# Computational notebook: a minibinder against a PPOX class F420-dependent enzyme

The target is a bacterial PPOX class F420-dependent enzyme, and the sequence used may be one domain of it.

Target sequence: MGTNQRNLVRMSAAEVEAYLAVHRAATMATLCPDGLIHQVAMYFAWFDGAVHMLSKAKAQKVANLRRDSRCSIHVESGERYEELAGVNLAGRAELFDDEEMLWRIGKKMNERQQGTAWHESRRAGVAAALRNRVGICVRPERIVSWDHSKLPQRSDPAG

Starting binder, 94 residues: GLTRKEIAEAAQELVDEPSLPEWEFFIMEGLVDFVEDLAKKDPKLKELAKMFKAILKAMAKNPDMSGKEAIEKYAEKNGMTIDEVLEAVKKLLS

Predicted starting complex, target first:
Amino acid sequence: MGTNQRNLVRMSAAEVEAYLAVHRAATMATLCPDGLIHQVAMYFAWFDGAVHMLSKAKAQKVANLRRDSRCSIHVESGERYEELAGVNLAGRAELFDDEEMLWRIGKKMNERQQGTAWHESRRAGVAAALRNRVGICVRPERIVSWDHSKLPQRSDPAG
Amino acid sequence: GLTRKEIAEAAQELVDEPSLPEWEFFIMEGLVDFVEDLAKKDPKLKELAKMFKAILKAMAKNPDMSGKEAIEKYAEKNGMTIDEVLEAVKKLLS
């Protein structure tokens, strides 16, 4: 009886949190009016149990999400089979333009991009980065994850 | 809104306090948008908008290019140092 590799490689909840906390780029999928899928690369910050993003207010993904909030967010890494890892989230996006929330996202994204804690010297740059943007928040309703480093070690490079 | 002083500070930040290129691209996009709005009321800022658009275009063509590198490239094309570009920004915004 073979072992189901999906169960062997699944991340725990804590591992998913850790994975999303150190990555900053994702692919986001949204629904077009004709039912076709729109995909785009997005930078994000993971905090408060959700993916947060900033987007130009007039972007196609924002128009799609205003009409139908369903979306998928895919984060992955690795090149070699034994190094492959990732998280896919399905959920519904909440859009907001509240200044307080936009600044919270902007500060978190700045910290994520810098690898350091917030510093007031960054304020003018973040204010520029927030210009004409809306915030996107996606709480996961379904999560699929994999971490191939959990697979049994092989003795040859062909694995 | 950004004040004129804050626009100049954000441009200086791209040189002095680098971040990842993708975040600096967001900053530069915002600076272009803001200066374009100001240029509607103050025509001398059309020249600043042209400068910032050229810098943004260089960053768009080269996703790994930092804001500092893009400003340096602009400076080189125009026979300027990076400090001279930043002073021109400050002067146009004054």
């Amino acid at each position: 009886m073979g072992t189901n590799q999906r169960n062997l490689v699944r991340m725990s909840a804590a591992e998913v949190e850790a994975y999303l906390a150190v990555h900053r780029a994702a692919t986001m999928a949204t629904l077009c009016p004709d039912g076709l899928i729109h995909q785009v690369a997005m930078y994000f910050a993971w905090f408060d149990g959700a993916v947060h993003m900033l987007s130009k207010a007039k972007a196609q993904k924002v128009a799609n999400l205003r009409r139908d909030s369903r979306c998928s967010i895919h984060v992955e890494s690795g090149e070699r089979y034994e190094e492959l890892a990732g998280v896919n989230l399905a959920g519904r996006a909440e859009l907001f333009d509240d200044e307080e929330m936009l600044w919270r996202i902007g500060k978190k994204m700045n910290e994520r991009q810098q690898g350091t804690a917030w510093h007031e010297s960054r304020r003018a740059g973040v204010a520029a980065a927030l210009r004409n943007r809306v915030g996107i928040c996606v709480r996961p309703e379904r999560i699929v994850s994999w971490d191939h480093s959990k697979l049994p070690q092989r003795s040859d490079p062909a694995g | 809104g950004l004040t004129r002083k804050e626009i100049a500070e954000a441009a200086q930040e791209l040189v002095d306090e680098p971040s990842l290129p993708e975040w600096e691209f967001f900053i530069m996009e915002g600076l272009v948008d803001f200066v374009e709005d100001l240029a509607k009321k103050d025509p001398k800022l059309k020249e600043l908008a042209k400068m910032f658009k050229a810098i943004l275009k260089a960053m768009a063509k080269n996703p790994d290019m930092s804001g500092k590198e893009a400003i340096e490239k602009y400076a080189e094309k125009n026979g300027m140092t990076i400090d001279e570009v930043l002073e021109a920004v400050k002067k146009l915004l004054s």

Every structure and every binding effect below was computed from structure-based predictions; none was measured at the bench.

## Trial 1: E6Y + D33M

Two mutations went into the starting design together. E6, in helix 1, only grazed the target's A124. D33, in helix 2, did more: it formed a salt bridge with the target's K56, lay against R131 and hydrogen-bonded to N132. For E6Y + D33M, predicted binding to the target was far lower, so the starting design remained the working design. The model gave no trustworthy placement for either new side chain, so no new contacts can be read. One likely factor is that methionine carries no charge to pair with K56, but the trial can't separate D33M from E6Y.

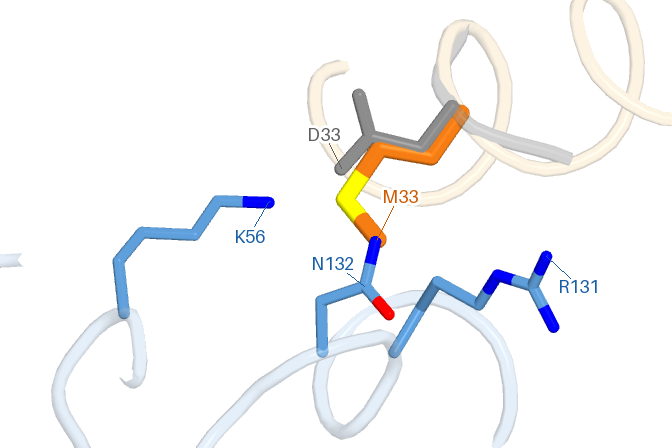
Close-up of D33M laid onto the earlier design's pose, with the old side chain in gray, the new one in orange and the target's K56, R131 and N132 in blue. These views use one predicted model apiece and draw its polar contacts as dashes; the text goes by what most predictions agree on, which may be fewer bonds.

## Trial 2: I27A

I27 sits in helix 2, where its branched, greasy side chain packed against the target's G125. The mutation cut it back to a single methyl group. Mutant: I27A; predicted classification: strongly affinity-reducing. The mutation was dropped. In the model, A27 made only marginal contact with G125, A128 and A129. Nearby, the binder's W23 picked up G106 but lost its packing on L54. The probable reason is size: alanine is too small to fill the space that isoleucine had occupied.

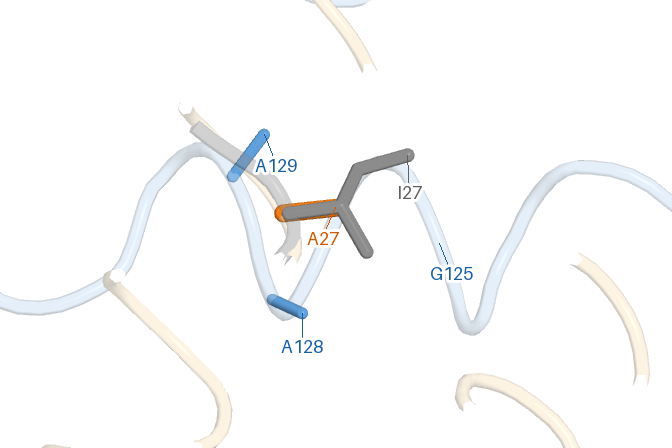
Close-up of I27A, with the target's G125, A128 and A129.

## Trial 3: F26M

F26, next door in helix 2, packed on the target's A129 and R133. Here the flat aromatic ring gave way to methionine's slim, flexible chain. The predicted binding outcome for F26M, with the working design as the point of comparison, was a gain. F26M therefore became part of the working design. M26 kept both earlier contacts and added packing on the target's L54. That extra nonpolar contact plausibly accounts for the improvement, since methionine is flexible enough to fit among several neighbors.

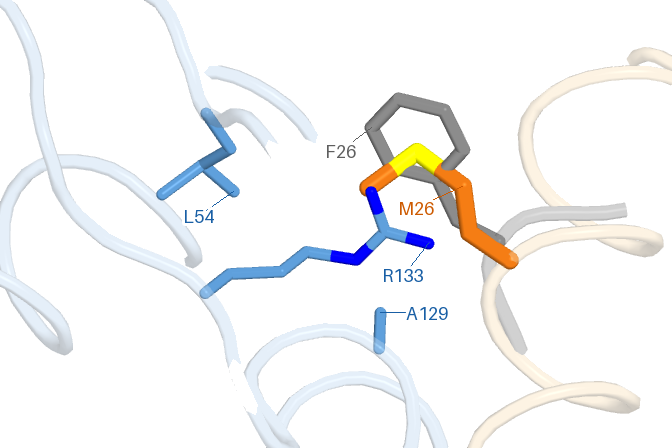
Close-up of F26M, with the target's L54, A129 and R133.

## Trial 4: L31Q

L31 is also in helix 2, and its nonpolar side chain packed on the target's A128. Glutamine is similar in length but ends in a polar amide. The interaction made by the L31Q variant was predicted to lose a great deal of strength against the working design, which stayed unchanged. No reliable pose came out of the model, so the new side chain's contacts are unknown. A reasonable inference is that a polar group is poorly suited to a spot facing alanine, where it would give up water for little in return.

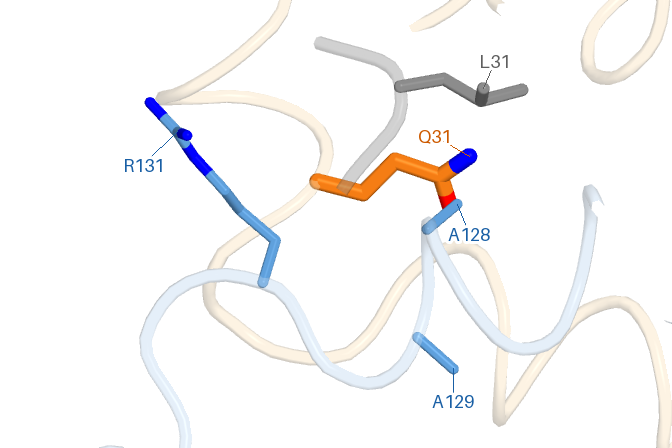
Close-up of L31Q laid onto the earlier design's pose, with the target's A128, A129 and R131.

## Trial 5: L2M

L2 lies in the loop at the binder's start, and it packed on the target's A127 and A128. The mutation exchanged one nonpolar side chain for a longer, unbranched one. For L2M, predicted binding to the target was higher, and the mutation was kept. M2 held on to A127 and A128 and reached A124 as well, while the binder's L20 lost its packing on the target's Q113. The added contact with A124 is the likeliest source of the gain: methionine's extra reach suits a surface made of small alanines.

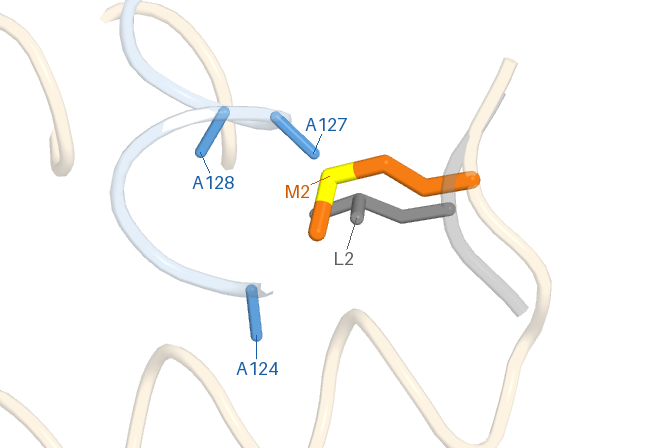
Close-up of L2M, with the target's A124, A127 and A128.

## Trial 6: L20S + F34E

This trial paired a loop mutation with one in helix 2. L20 packed on the target's R24, and F34 packed on the target's R131. Mutant: L20S + F34E; predicted classification: affinity-enhancing. Both mutations entered the working design. S20 hydrogen-bonded to the target's Q113, while E34 stayed packed on R131 and added a salt bridge to it. M2 lost its contact with A124 along the way. Opposite charges meeting at R131 offer a sensible explanation, but the two mutations were never tested apart, so the credit can't be divided.

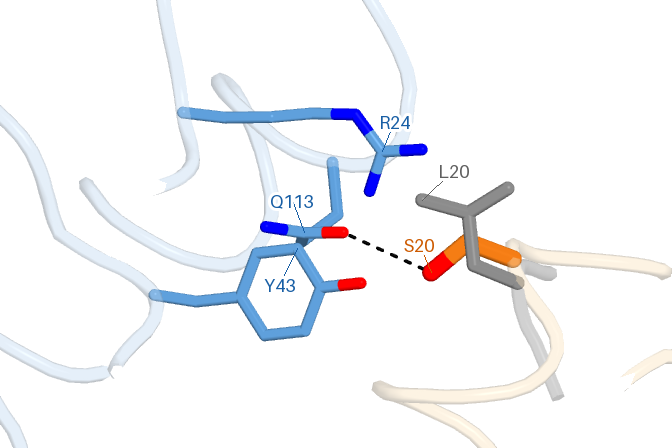
Close-up of L20S, with the target's R24, Y43 and Q113.

## Trial 7: G30W

G30, in helix 2, has no side chain and came only marginally close to the target's A128 and R131. Tryptophan, the bulkiest residue, was put in its place. The predicted binding outcome for G30W, with the working design as the point of comparison, was a heavy loss, and glycine was restored. The model offered no dependable pose. Bulk is the natural suspect: a large double ring probably doesn't fit where the helix runs close to the target.

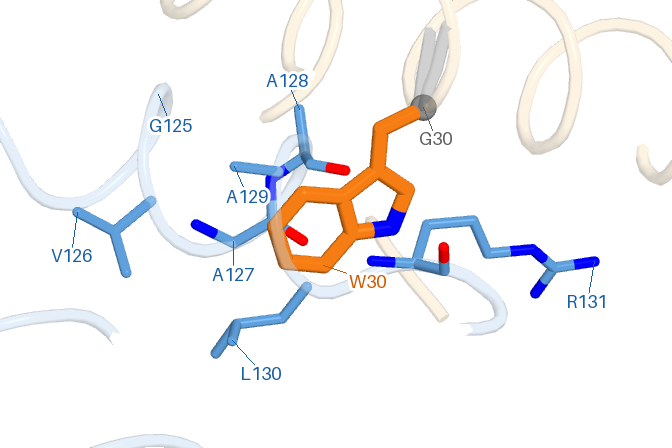
Close-up of G30W laid onto the earlier design's pose, with the target's G125, V126, A127, A128, A129, L130 and R131.

## Trial 8: E17T + E22G

E17, in a loop, hydrogen-bonded to the target's S121 and formed a salt bridge with R122, which its backbone also hydrogen-bonded. E22, in helix 2, packed on the target's Y43. Both glutamates were replaced at once. The interaction made by the E17T + E22G variant was predicted to keep the strength of the working design, which was left as it was. T17 retained only the backbone hydrogen bond to R122, and G22 made a backbone hydrogen bond to Y43. W23 lost its packing on V126. The contacts don't explain why so many losses cost so little, and the pair can't show whether one mutation offset the other.

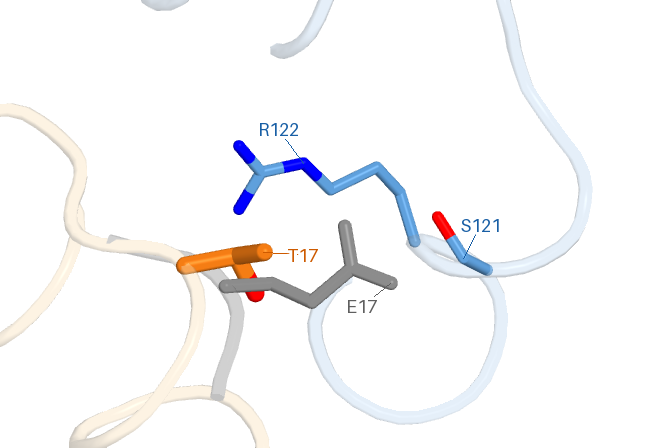
Close-up of E17T, with the target's S121 and R122.

## Trial 9: E17D

Here E17 changed alone, with the same starting contacts to S121 and R122. Aspartate keeps the negative charge on a side chain one carbon shorter. For E17D, predicted binding to the target was steady, and E17 stayed in the working design. D17 preserved the salt bridge with R122 but lost the hydrogen bonds to S121 and R122. Around it, P18 lost its backbone hydrogen bond to R122, and S19 exchanged a hydrogen bond to Q114 for packing on it. The retained charge pairing may be why the shorter side chain was tolerated.

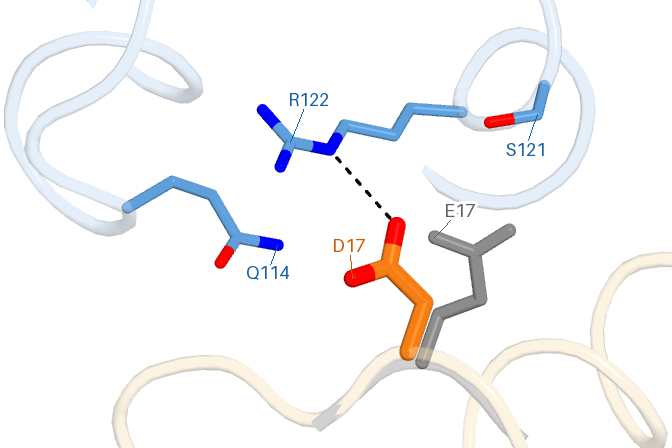
Close-up of E17D, with the target's Q114, S121 and R122.

## Trial 10: E17K

The next mutation reversed the charge at the same loop position, putting lysine where E17 had paired with the target's R122. Mutant: E17K; predicted classification: affinity-neutral. The working design did not change. K17 packed on S121 and R122 and kept the backbone hydrogen bond to R122, but the salt bridge was gone. Since a positive charge beside an arginine cost nothing overall, the pairing at position 17 seems dispensable. The binder's E13, which also forms a salt bridge with R122, may cover for it.

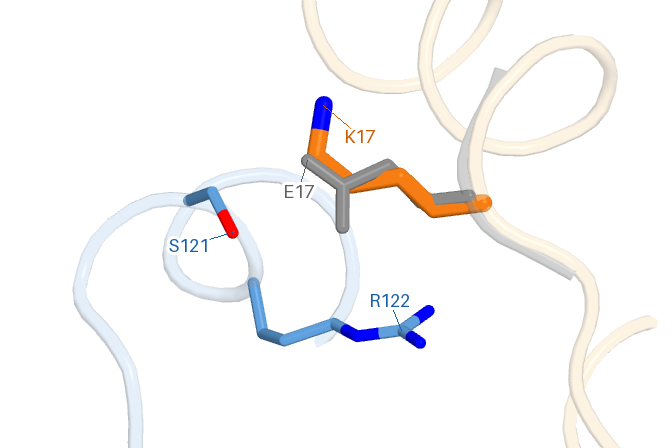
Close-up of E17K, with the target's S121 and R122.

## Trial 11: I27Y

Position 27 in helix 2 came up again, this time with a larger side chain. I27 still packed on the target's G125; tyrosine brings an aromatic ring and a hydroxyl. The predicted binding outcome for I27Y, with the working design as the point of comparison, was a loss, and isoleucine was retained. Y27 actually made more contacts of its own, with a hydrogen bond to N110 and packing on G125 and A129. W23, however, lost its packing on V126. Tyrosine's size probably disturbed its surroundings by more than the new contacts repaid.

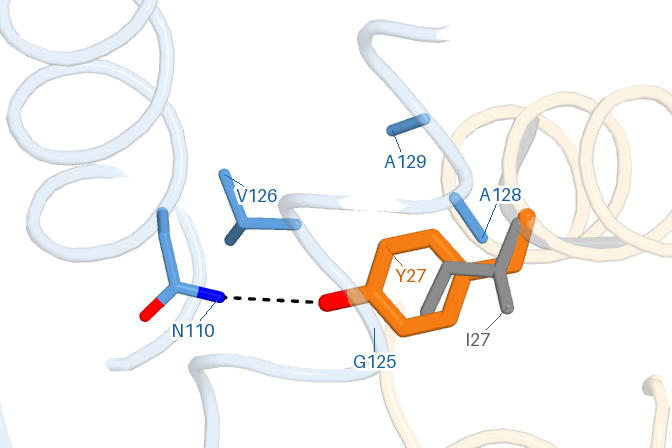
Close-up of I27Y, with the target's N110, G125, V126, A128 and A129.

## Trial 12: A10E + E34N

A10, in helix 1, packed on the target's A124. E34, in helix 2, packed on R131 and formed a salt bridge with it. The first mutation introduced a charge, and the second removed one. The interaction made by the A10E + E34N variant was predicted to lose much of its strength against the working design, so neither mutation was kept. The model produced no usable pose. A long charged side chain facing A124 and a missing charge opposite R131 could each contribute, and this trial can't apportion the blame.

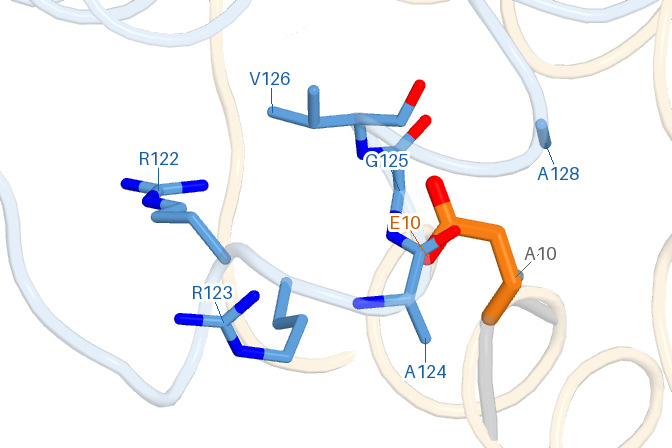
Close-up of A10E laid onto the earlier design's pose, with the target's R122, R123, A124, G125, V126 and A128.

## Trial 13: L31V

L31 was revisited with a shorter nonpolar side chain, against the same packing on the target's A128. For L31V, predicted binding to the target was steady, and leucine stayed in place. V31 only brushed A128. In the neighboring loop, E17 and P18 lost their backbone hydrogen bonds to R122, while S19 shifted from a hydrogen bond with Q114 to packing on it and hydrogen-bonded to the backbone of Q113. Unlike glutamine, valine is nonpolar, which may be what this position chiefly requires.

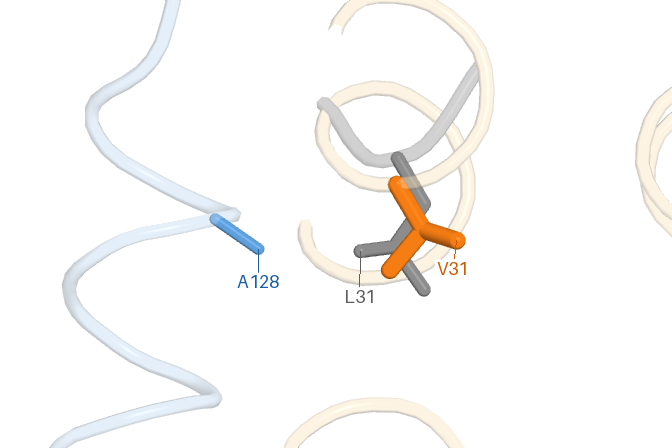
Close-up of L31V, with the target's A128.

## Trial 14: M80L

M80 lies in a loop and made no steady contact with the target. Leucine is a similar nonpolar residue with a different shape. Mutant: M80L; predicted classification: affinity-neutral. The working design kept its methionine. L80 made no steady contact either, and a conservative change away from the interface would be expected to matter little.

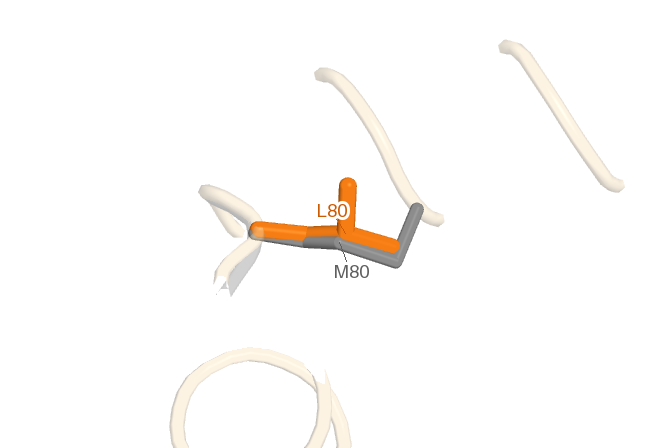
Close-up of M80L, where no target residue is close enough to be drawn.

## Trial 15: A10L + L31Y

Two helix positions were enlarged together: A10, packed on the target's A124, and L31, packed on A128. The predicted binding outcome for A10L + L31Y, with the working design as the point of comparison, was a severe loss, and both mutations were discarded. L10 made slight contact with A124, G125 and A128, and Y31 made slight contact with A128. Elsewhere, M2 lost A127, W23 lost V126, and P18 lost its backbone hydrogen bond to R122. The added bulk probably spoiled the close fit, though which residue did more harm is unresolved.

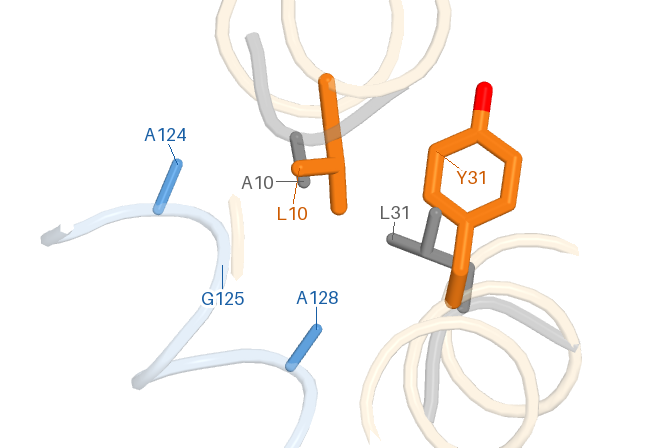
Close-up of A10L + L31Y, with the target's A124, G125 and A128.

## Trial 16: E6K

E6, in helix 1, touched the target's A124 only lightly. The mutation replaced its negative charge with a positive one. The interaction made by the E6K variant was predicted to keep the strength of the working design, and E6 stayed. K6 skimmed R123 and A124 without settling on either. With so little contact before or after, the charge at this position probably has little influence.

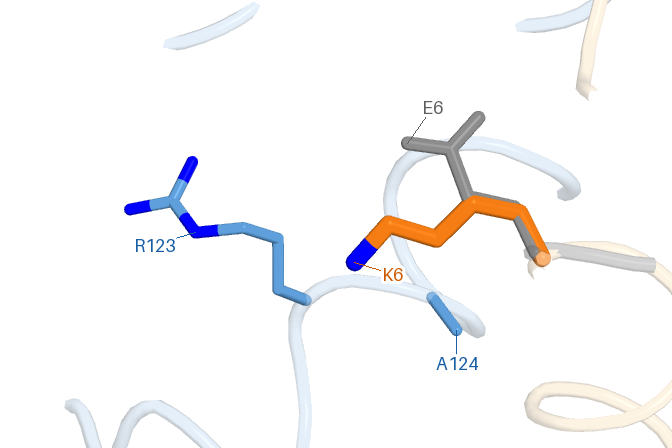
Close-up of E6K, with the target's R123 and A124.

## The final design

The best design overall was the working design as it stood after L20S + F34E, carrying L2M, L20S, F26M and F34E. Its predicted binding was far stronger than the starting design's, and its modelled interface was confident.

Final binder: GMTRKEIAEAAQELVDEPSSPEWEFMIMEGLVDEVEDLAKKDPKLKELAKMFKAILKAMAKNPDMSGKEAIEKYAEKNGMTIDEVLEAVKKLLS

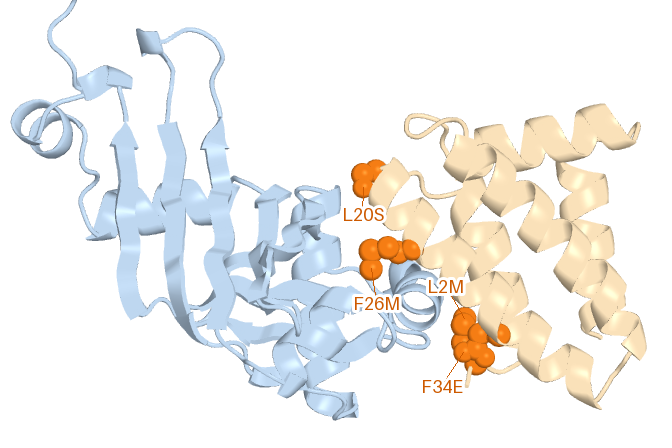
The whole final complex, with the target in pale blue, the binder in pale orange and the side chains that differ from the start as orange spheres.

## What this target wants from a binder

The predictions favor a binder whose helix 2 lies along the target's small, nonpolar stretch from G125 to A129, with charged residues reaching the arginines around it. Position 27 wants a mid-sized nonpolar side chain: isoleucine outdid both alanine and tyrosine. Position 31 should stay nonpolar, since valine matched leucine while glutamine was far worse; tyrosine failed there only alongside A10L. Methionine is favored at positions 26 and 2, where it gained contacts that phenylalanine and leucine lacked.

Crowding is the main thing to avoid. G30 should remain small, as tryptophan there was predicted to be very damaging. A10 probably should too, although both of its replacements were tried with a second mutation.

Near R131, negative charge looks useful. E34 forms a salt bridge with it, but F34E arrived with L20S and E34N was tested with A10E, so the evidence is suggestive. D33 is best kept for a similar reason, with the same caution, because D33M was tried only with E6Y.

Some positions leave room for other needs. Position 17 accepted aspartate and lysine, position 6 accepted lysine, and position 80 accepted leucine, all with little predicted effect. W23, E13, E29 and D37 make substantial modelled contacts but were never mutated, so their importance is inferred from the interface alone.